Minibinder variants against a Verrucomicrobiota phosphatase domain protein

Target, a tyrosine-specific protein phosphatase domain-containing protein from Verrucomicrobiota (possibly just one domain of it): MKVFISPKEWSHSIDRFEPDHMVSLQDPDADLSDLRPEWIKKENHFVGLFYDCDIPGHEHAPKTDCIHEVIDWLNPRCKSDSKNQFIIHCDAGLGRSPAIGYIAWALHYGPGLEEKAFSKMQDSCFKTQIIPNTIIVMHADDYLKRDGKLSEVLTQWNHRVTWRRTFR

Starting design, a 67-residue minibinder: SDSDLEPLTPEQQKEFEEYFKEFIKSLKAYYLKKGEMTEEEFEKYLGENYEELKRNFKRLYRAYINN

This is the structural model for those sequences.
Amino acid sequence: MKVFISPKEWSHSIDRFEPDHMVSLQDPDADLSDLRPEWIKKENHFVGLFYDCDIPGHEHAPKTDCIHEVIDWLNPRCKSDSKNQFIIHCDAGLGRSPAIGYIAWALHYGPGLEEKAFSKMQDSCFKTQIIPNTIIVMHADDYLKRDGKLSEVLTQWNHRVTWRRTFR
Amino acid sequence: SDSDLEPLTPEQQKEFEEYFKEFIKSLKAYYLKKGEMTEEEFEKYLGENYEELKRNFKRLYRAYINN
Repeated sequence: MKVFISPKEWSHSIDRFEPDHMVSLQDPDADLSDLRPEWIKKENHFVGLFYDCDIPGHEHAPKTDCIHEVIDWLNPRCKSDSKNQFIIHCDAGLGRSPAIGYIAWALHYGPGLEEKAFSKMQDSCFKTQIIPNTIIVMHADDYLKRDGKLSEVLTQWNHRVTWRRTFR
Repeated sequence: SDSDLEPLTPEQQKEFEEYFKEFIKSLKAYYLKKGEMTEEEFEKYLGENYEELKRNFKRLYRAYINN
């Protein structure tokens, strides 16, 4: 399995890597015209509509049903023997797409390899200054019954990154 | 960090440079066709962001070749 996590504007320019699947993560009110490049089959394109809000209880926080839907689409496509090549994008490539890419790798490796899945997600990102959406990861943790392990890895990583930025 | 990564082979470095050139050409075509930038604005964007774009694309290229 391969994953490429990008901003929207770069998602059409990586056809040389031969990706065959796309996950587009957009605001509910976004212009959705031109999301799918011609080299991605329509049946291999998933569109998730939710904001990049990480404030618990906020009206725009990603809802459980939205996250369950993208997980249900990814799960059969991300099995341990998967050879699928995904582009996972949002607008900026910083919040929603890294969170979903982490989940895709977690589905691929299975339970107990959450740190490995997170590391593979980081290697899959176009941008290094990512802020993976914590509410998306929390919903996935609950849905996949990972006992808080997905969230724990992200929280520990965020703590390390915040410390480095503050004291640099 | 990028300094801890194994150097690309000469063949890999040549392939990377070709893929990166095509990426930049495709990116330019995307912005110009969408009317989001003039050609002059794109060249300014490219000049300001070239090293970051190249570093970021190199990480993706490394992920591509490691399968």

The site included the target's helical residues E9, W10, I14, R16 and F17, with S13 among them in a loop, strand residues K2 and F4, and the stretch from K120 to T128. The binder faced it with two helices. Helix 1 lay along the target from E9 to F17, while helix 2 reached target K2, W10, F17 and the loop around F126. All structures and outcomes here came from computational prediction, and none was measured in a lab.

Variant 1. Y19R/F57H/R59L was made on the starting design. Binder Y19 had rested against target R16 and F17, binder F57 against F17, and binder R59 had hydrogen-bonded to the backbone of target C125 and F126. The variant was dropped, as it was predicted to bind far worse. It had no reliable pose. Polar groups beside target F17 and the loss of a hydrogen-bond donor could each have hurt, but their effects could not be separated.

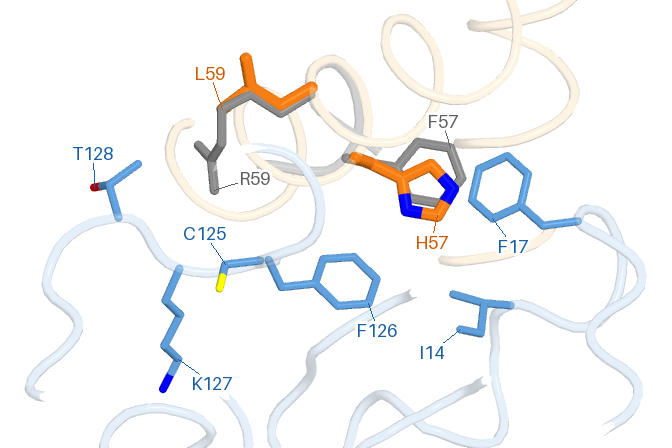
R59L and F57H, overlaid on the starting design's pose near target F17, C125 and F126, with old side chains gray, new ones orange and target residues blue. Each close-up shows one of several predicted models, with close polar atoms joined by dashes; only those that persist from model to model count as bonds in the text.

Variant 2. In S26Y/Y61W/Y64L, binder S26 had hydrogen-bonded to target S13. Binder Y61 and Y64 had both touched target F17, with the Y64 backbone also bonding to target K2. Due to these swaps, the predicted interaction was undermined, and the binder's placement became uncertain. A tyrosine may have been too big for the serine's spot, though either change beside F17 could also have been responsible.

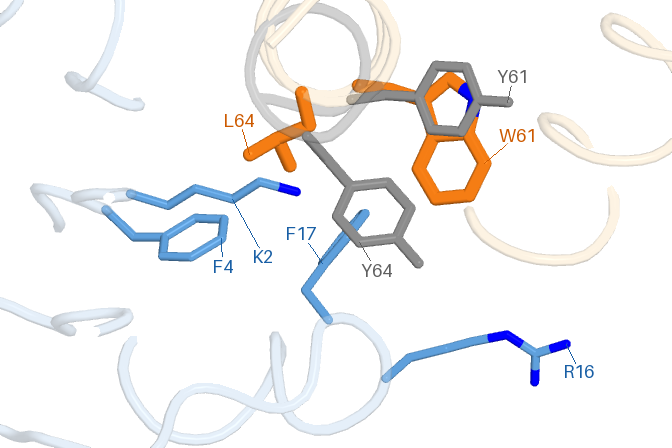
Y64L and Y61W near target K2, F4, R16 and F17.

Variant 3. S26E/K34G/R59Q replaced the binder serine bonded to target S13, a lysine that only grazed target D34, and the arginine bonded to the target's C125 and F126 backbone. The computed affinity came out behind that of the starting design, and no clear binding mode emerged. Glutamine may have been too short to stand in for arginine, and glycine tends to weaken helices, but no swap was tested alone.

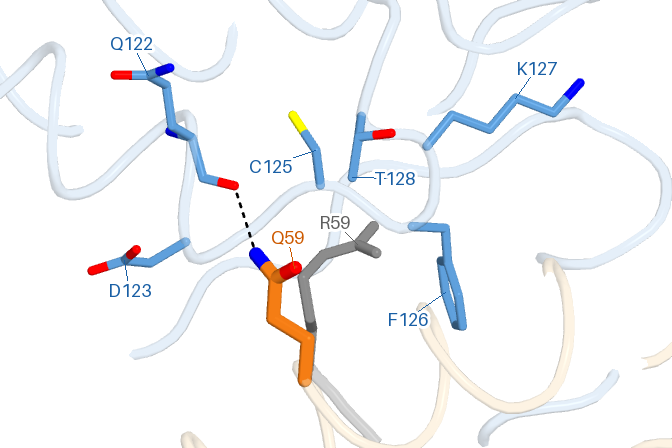
R59Q near target C125, F126, K127 and T128.

Variant 4. F23R changed a binder ring that had sat against target W10 and S13. This variant was predicted to bind worse and was set aside. Its pose was unresolved, but the likely problem was a flexible, charged side chain where a nonpolar ring had covered the tryptophan.

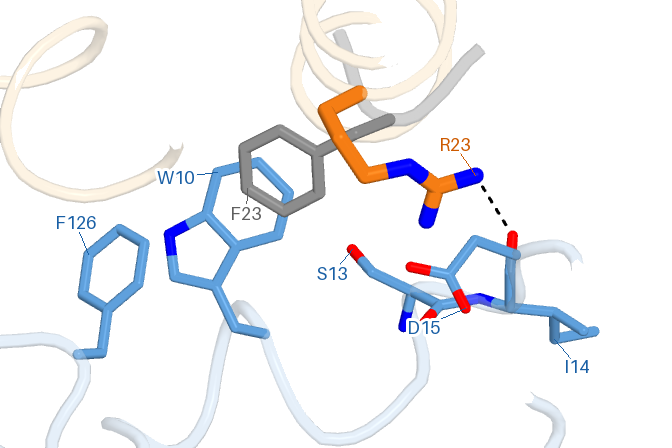
F23R near target W10, S13 and I14.

Variant 5. N56F altered a binder asparagine that had leaned on target F126. The swap weakened the modelled interaction and left no dependable pose. An aromatic neighbor on the target was evidently not enough to make another ring welcome, perhaps because the position suited something smaller and more polar.

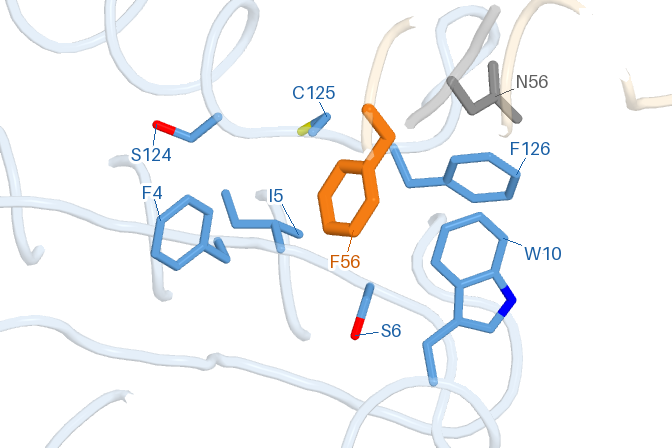
N56F near target W10, C125 and F126.

Variant 6. F23L/Y64W/N67L changed the binder residues touching target W10 and S13 (F23), F17 and K2 (Y64), and K2 alone (N67). Predicted affinity fell behind the starting design, with no trustworthy arrangement of the two chains. Leucine may have covered target W10 less well, or tryptophan may have fitted poorly beside F17. The cause remained open.

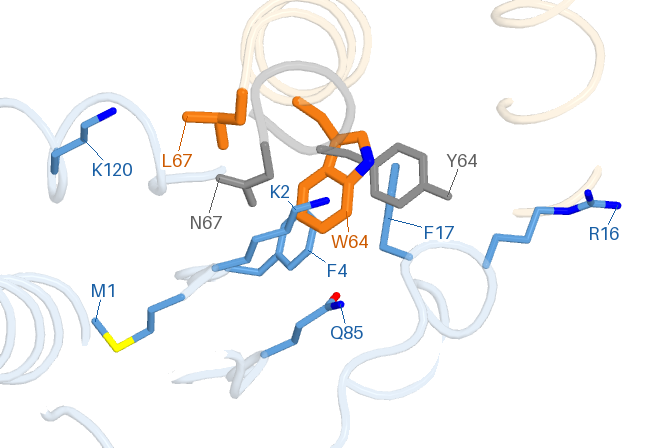
Y64W and N67L near target K2, F4 and F17.

Variant 7. In E18A/Y19F/E22D, binder E18 had made no lasting target contact, Y19 had lain against target R16 and F17, and E22 had formed a salt bridge with R16. The variant was a keeper, predicted to bind better, and became the best design so far. Binder A18 just brushed target R16, F19 kept the tyrosine's partners, and D22 kept the salt bridge. Such similar contacts did not explain the gain, and no one swap could be credited. All three were carried forward.

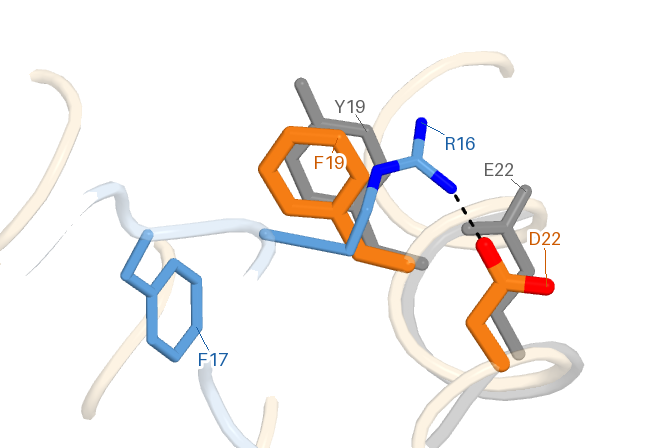
Y19F and E22D near target R16 and F17.

Variant 8. E51D shortened a binder helix 2 residue that had no consistent contact with the target. The predicted interaction was undisturbed, and the swap was not kept. D51 also stayed clear of the target, so preserving the charge at this position probably changed little that mattered.

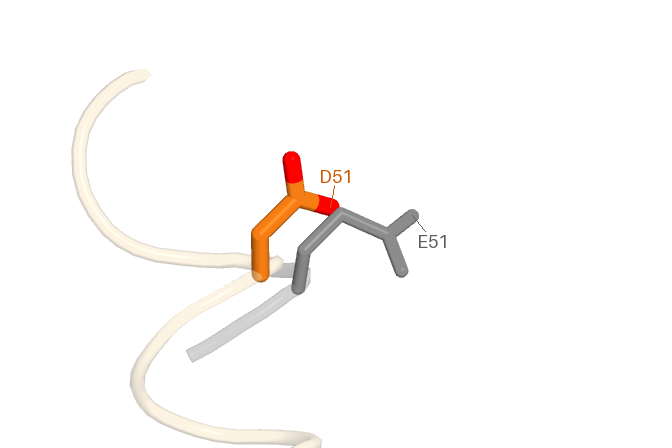
E51D, with no target residue close enough to be drawn.

Variant 9. Y64L, now on its own, removed a binder ring that had touched target F17, at a position whose backbone bonded to target K2. Set against the best design so far, its computed affinity came out behind. Binder L64 kept the backbone bond and touched both K2 and F17, while binder S26 lost its hydrogen bond to target S13. Leucine may have matched F17 less well than a flat ring did, even though the contact survived.

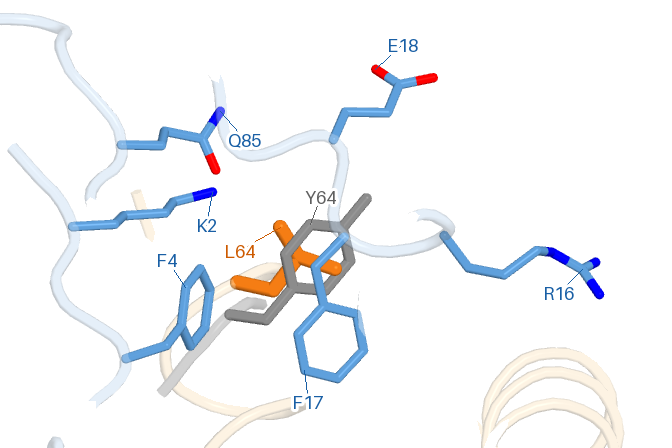
Y64L near target K2, F4 and F17.

Variant 10. F57Q replaced a binder phenylalanine that now touched both target F17 and F126. The variant was discarded, with far worse predicted binding. No pose could be trusted. A polar amide was probably a poor substitute between these two nonpolar rings, which would also fit variant 1, where this position held histidine.

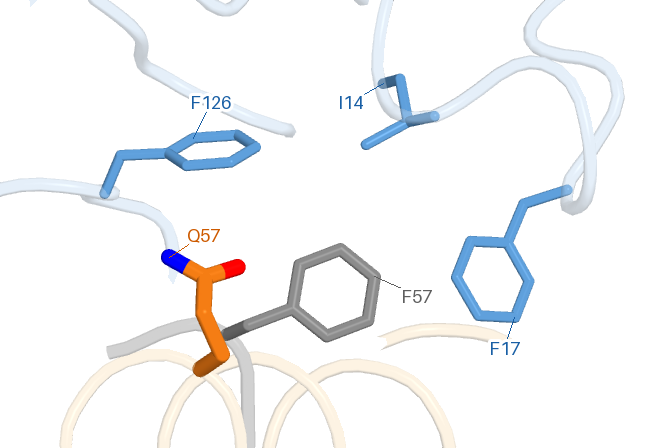
F57Q near target I14, F17 and F126.

Variant 11. D22Q neutralized the binder acid that had been salt-bridged to target R16. Due to this swap, the modelled interaction was weakened. Binder Q22 still touched R16, but the salt bridge was gone, as was the bond from binder S26 to target S13. Since both glutamate and aspartate had paired with the arginine, negative charge seemed to be the useful feature here.

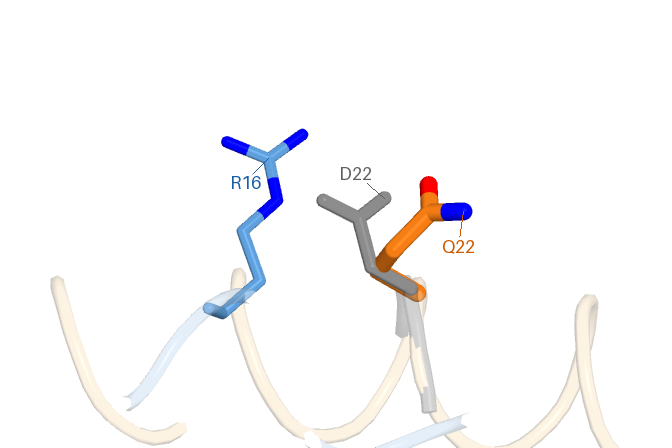
D22Q near target R16.

Variant 12. F19L exchanged the binder ring lying against target R16 and F17 for a branched aliphatic side chain. Its predicted affinity came out far behind the best design so far, and its position on the target was unclear. Being nonpolar was apparently insufficient. A flat ring can meet both an arginine's guanidinium group and another ring in ways leucine cannot.

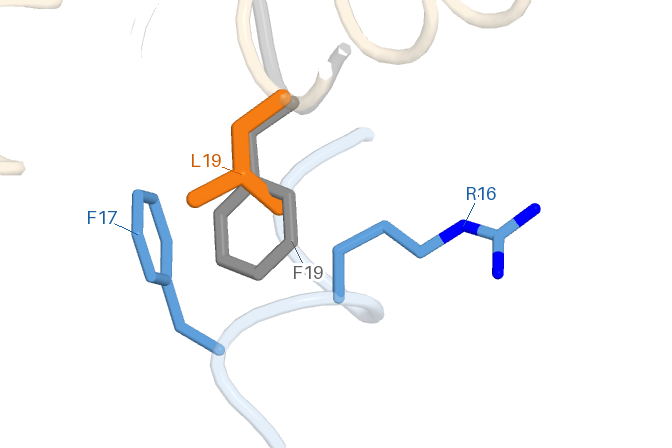
F19L near target R16 and F17.

Variant 13. F19L/F57M/Y61F altered binder rings that had all touched target F17, with F19 also reaching target R16 and F57 reaching F126. The variant was predicted to bind worse and was dropped. Each new side chain kept its predecessor's partners. Elsewhere, binder Y64 came against target K2, binder L60 left F17, and binder S26 lost its bond to S13. Thinner aromatic cover around F17 was a plausible cause, but the contacts did not show why the setback was smaller than with F19L alone.

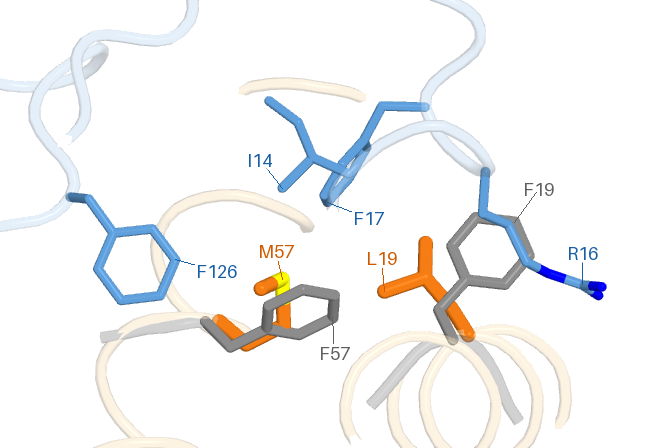
F57M and F19L near target I14, R16, F17 and F126.

Variant 14. L60T put a smaller, partly polar side chain where the binder's leucine had touched target F4, F17 and F126. The computed interaction stayed about the same, and L60 was retained. Binder T60 reached the same rings, perhaps helped by its methyl group, and binder Y64 gained contact with target K2. The bond from binder S26 to target S13 disappeared here too, so its loss alone was unlikely to explain the earlier setbacks.

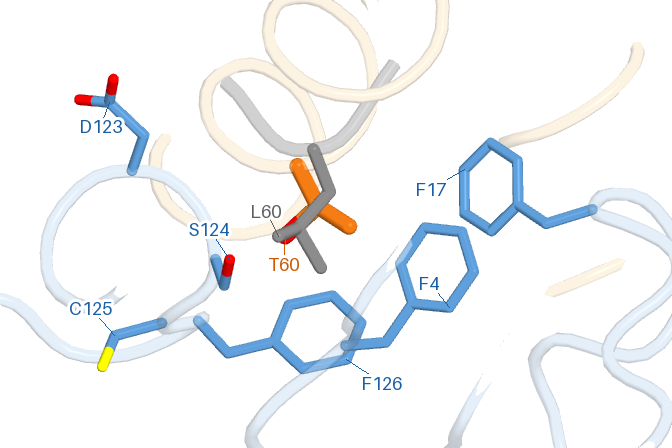
L60T near target F4, F17 and F126.

Variant 15. F19D placed an acid where the binder ring had met target R16 and F17. Predicted affinity trailed the best design so far. Binder D19 and E15 formed salt bridges with R16, but position 19 lost F17, binder D22 lost R16, and binder S26 lost its bond to target S13. The new charge pairs appeared to displace an existing one without making up for the ring. Even so, the penalty was milder than for F19L alone, so this position did not simply reward hydrophobicity.

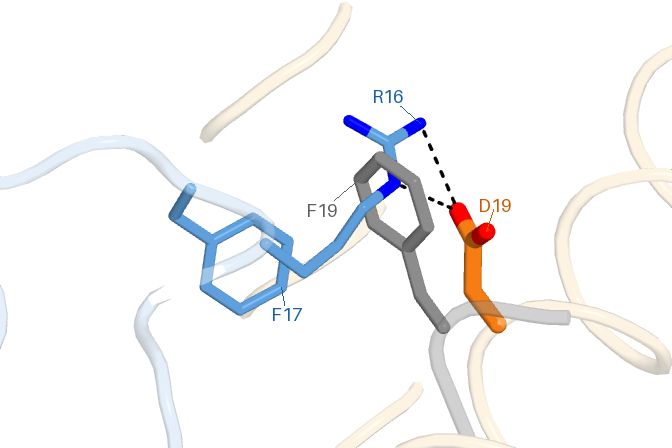
F19D near target R16 and F17.

Variant 16. F19W/L27Y/R59W introduced large aromatics. Binder F19 had touched target R16 and F17, L27 had touched target W10, and R59 had bonded to the backbone of target C125 and F126. The variant was rejected, with far worse expected binding and no settled pose. Crowding or the loss of the arginine's hydrogen bonds could have been responsible, and the swaps could not be judged individually.

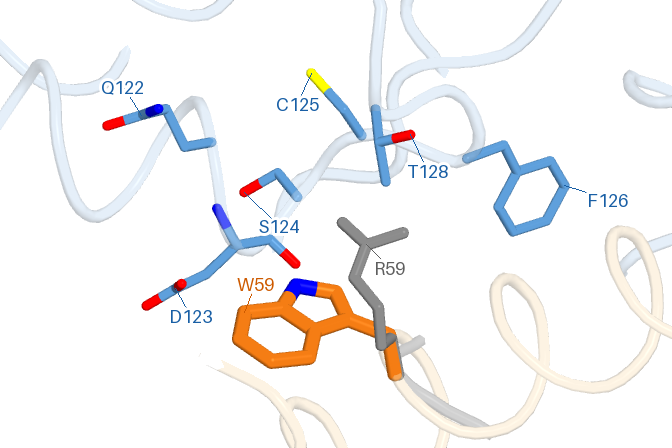
R59W near target C125, F126 and T128.

Variant 17. In Y30D/N56H/L60K, binder Y30 had rested on target E9, N56 on target F126, and L60 on target F4, F17 and F126. Together these swaps severely undermined the predicted interaction, leaving no credible placement. An acid facing target E9 and a lysine among nonpolar rings were both plausible liabilities, though neither was separated from the histidine.

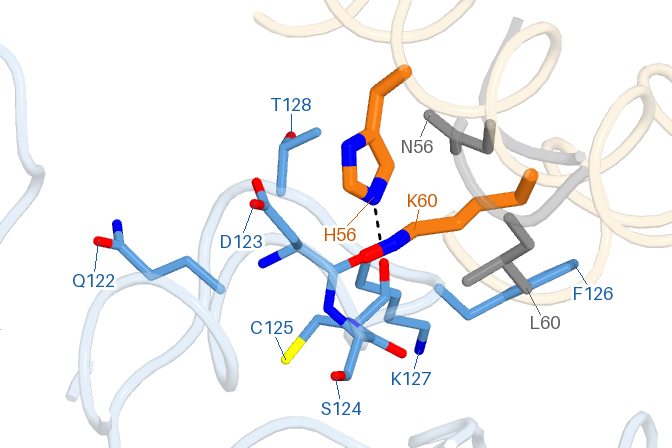
L60K and N56H near target C125, F126 and K127.

Variant 18. N56D turned the binder amide beside target F126 into an acid of nearly the same shape. Its predicted affinity came out far ahead, and it became the best design so far. Binder D56 touched target W10, F126 and K127 and formed a salt bridge with K127, as did binder E52. Binder F57 gained target W10, and binder L27 moved from W10 to E9. Binder F23 left target F126, and binder D22 stopped pressing against target R16 while keeping its salt bridge. A compact acid probably recruited the lysine and helped reseat the binder, something neither phenylalanine nor histidine could offer through charge.

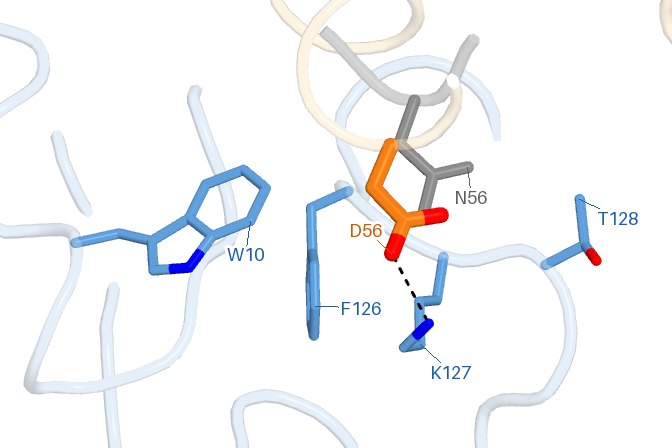
N56D near target W10, F126 and K127.

Variant 19. E41Q/L46A/E48D changed binder helix 2 residues that had no regular contact with the target. The variant brought no predicted gain or loss and was not kept. The new residues also stayed off the target, which probably explained the tolerance. Binder L27 gained a backbone hydrogen bond to target S13, and binder L53 lost contact with target W10.

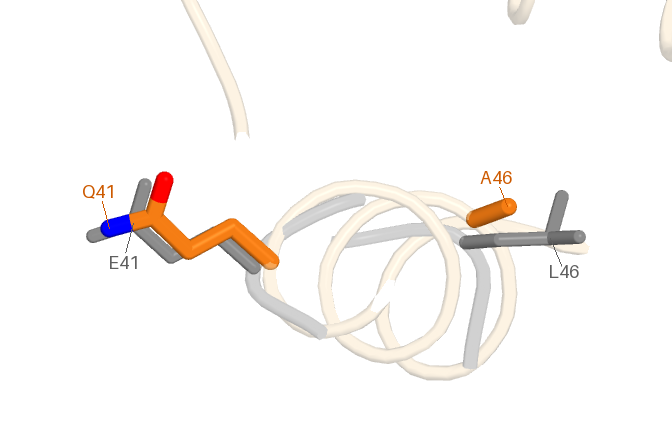
E41Q and L46A, with no target residue close enough to be drawn.

The best design overall was variant 18, carrying E18A/Y19F/E22D/N56D. It had a confidently modelled interface and was predicted to bind far better than the starting design.

Final design: SDSDLEPLTPEQQKEFEAFFKDFIKSLKAYYLKKGEMTEEEFEKYLGENYEELKRDFKRLYRAYINN

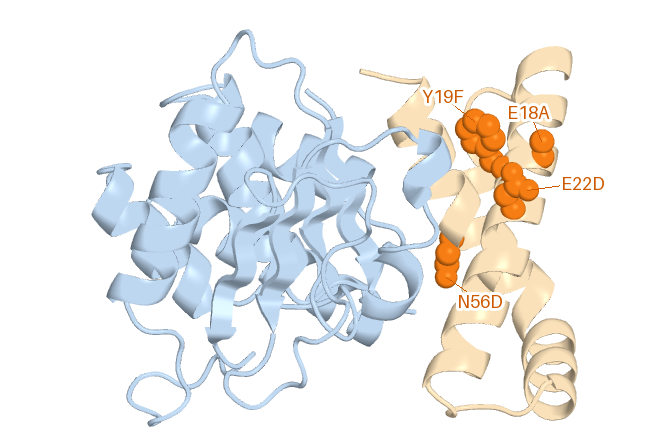
The whole final complex, with the target pale blue, the binder pale orange and side chains that differ from the start as orange spheres.

For this target, the predictions favored a largely aromatic core with acids at its edges. Single swaps supported phenylalanine at binder 19 against target R16 and F17, at 23 against W10, and at 57 against W10, I14 and F17, along with tyrosine at 64 against F4 and F17. Binder 60, also in this core, accepted leucine or threonine. The favored acids were binder D22, paired with target R16, and above all binder D56, paired with target K127 alongside binder E52.

The final model also had hydrogen bonds from binder R59 to the backbone of target Q122 and C125, from binder S26 to target S13, and from binder Y31 to target E9, though none of these binder residues was swapped alone. The predictions argued against replacing the core rings with polar or charged side chains, using leucine at binder 19 or 64, neutralizing 22, or putting phenylalanine at 56. Swaps confined to positions away from the target made little predicted difference.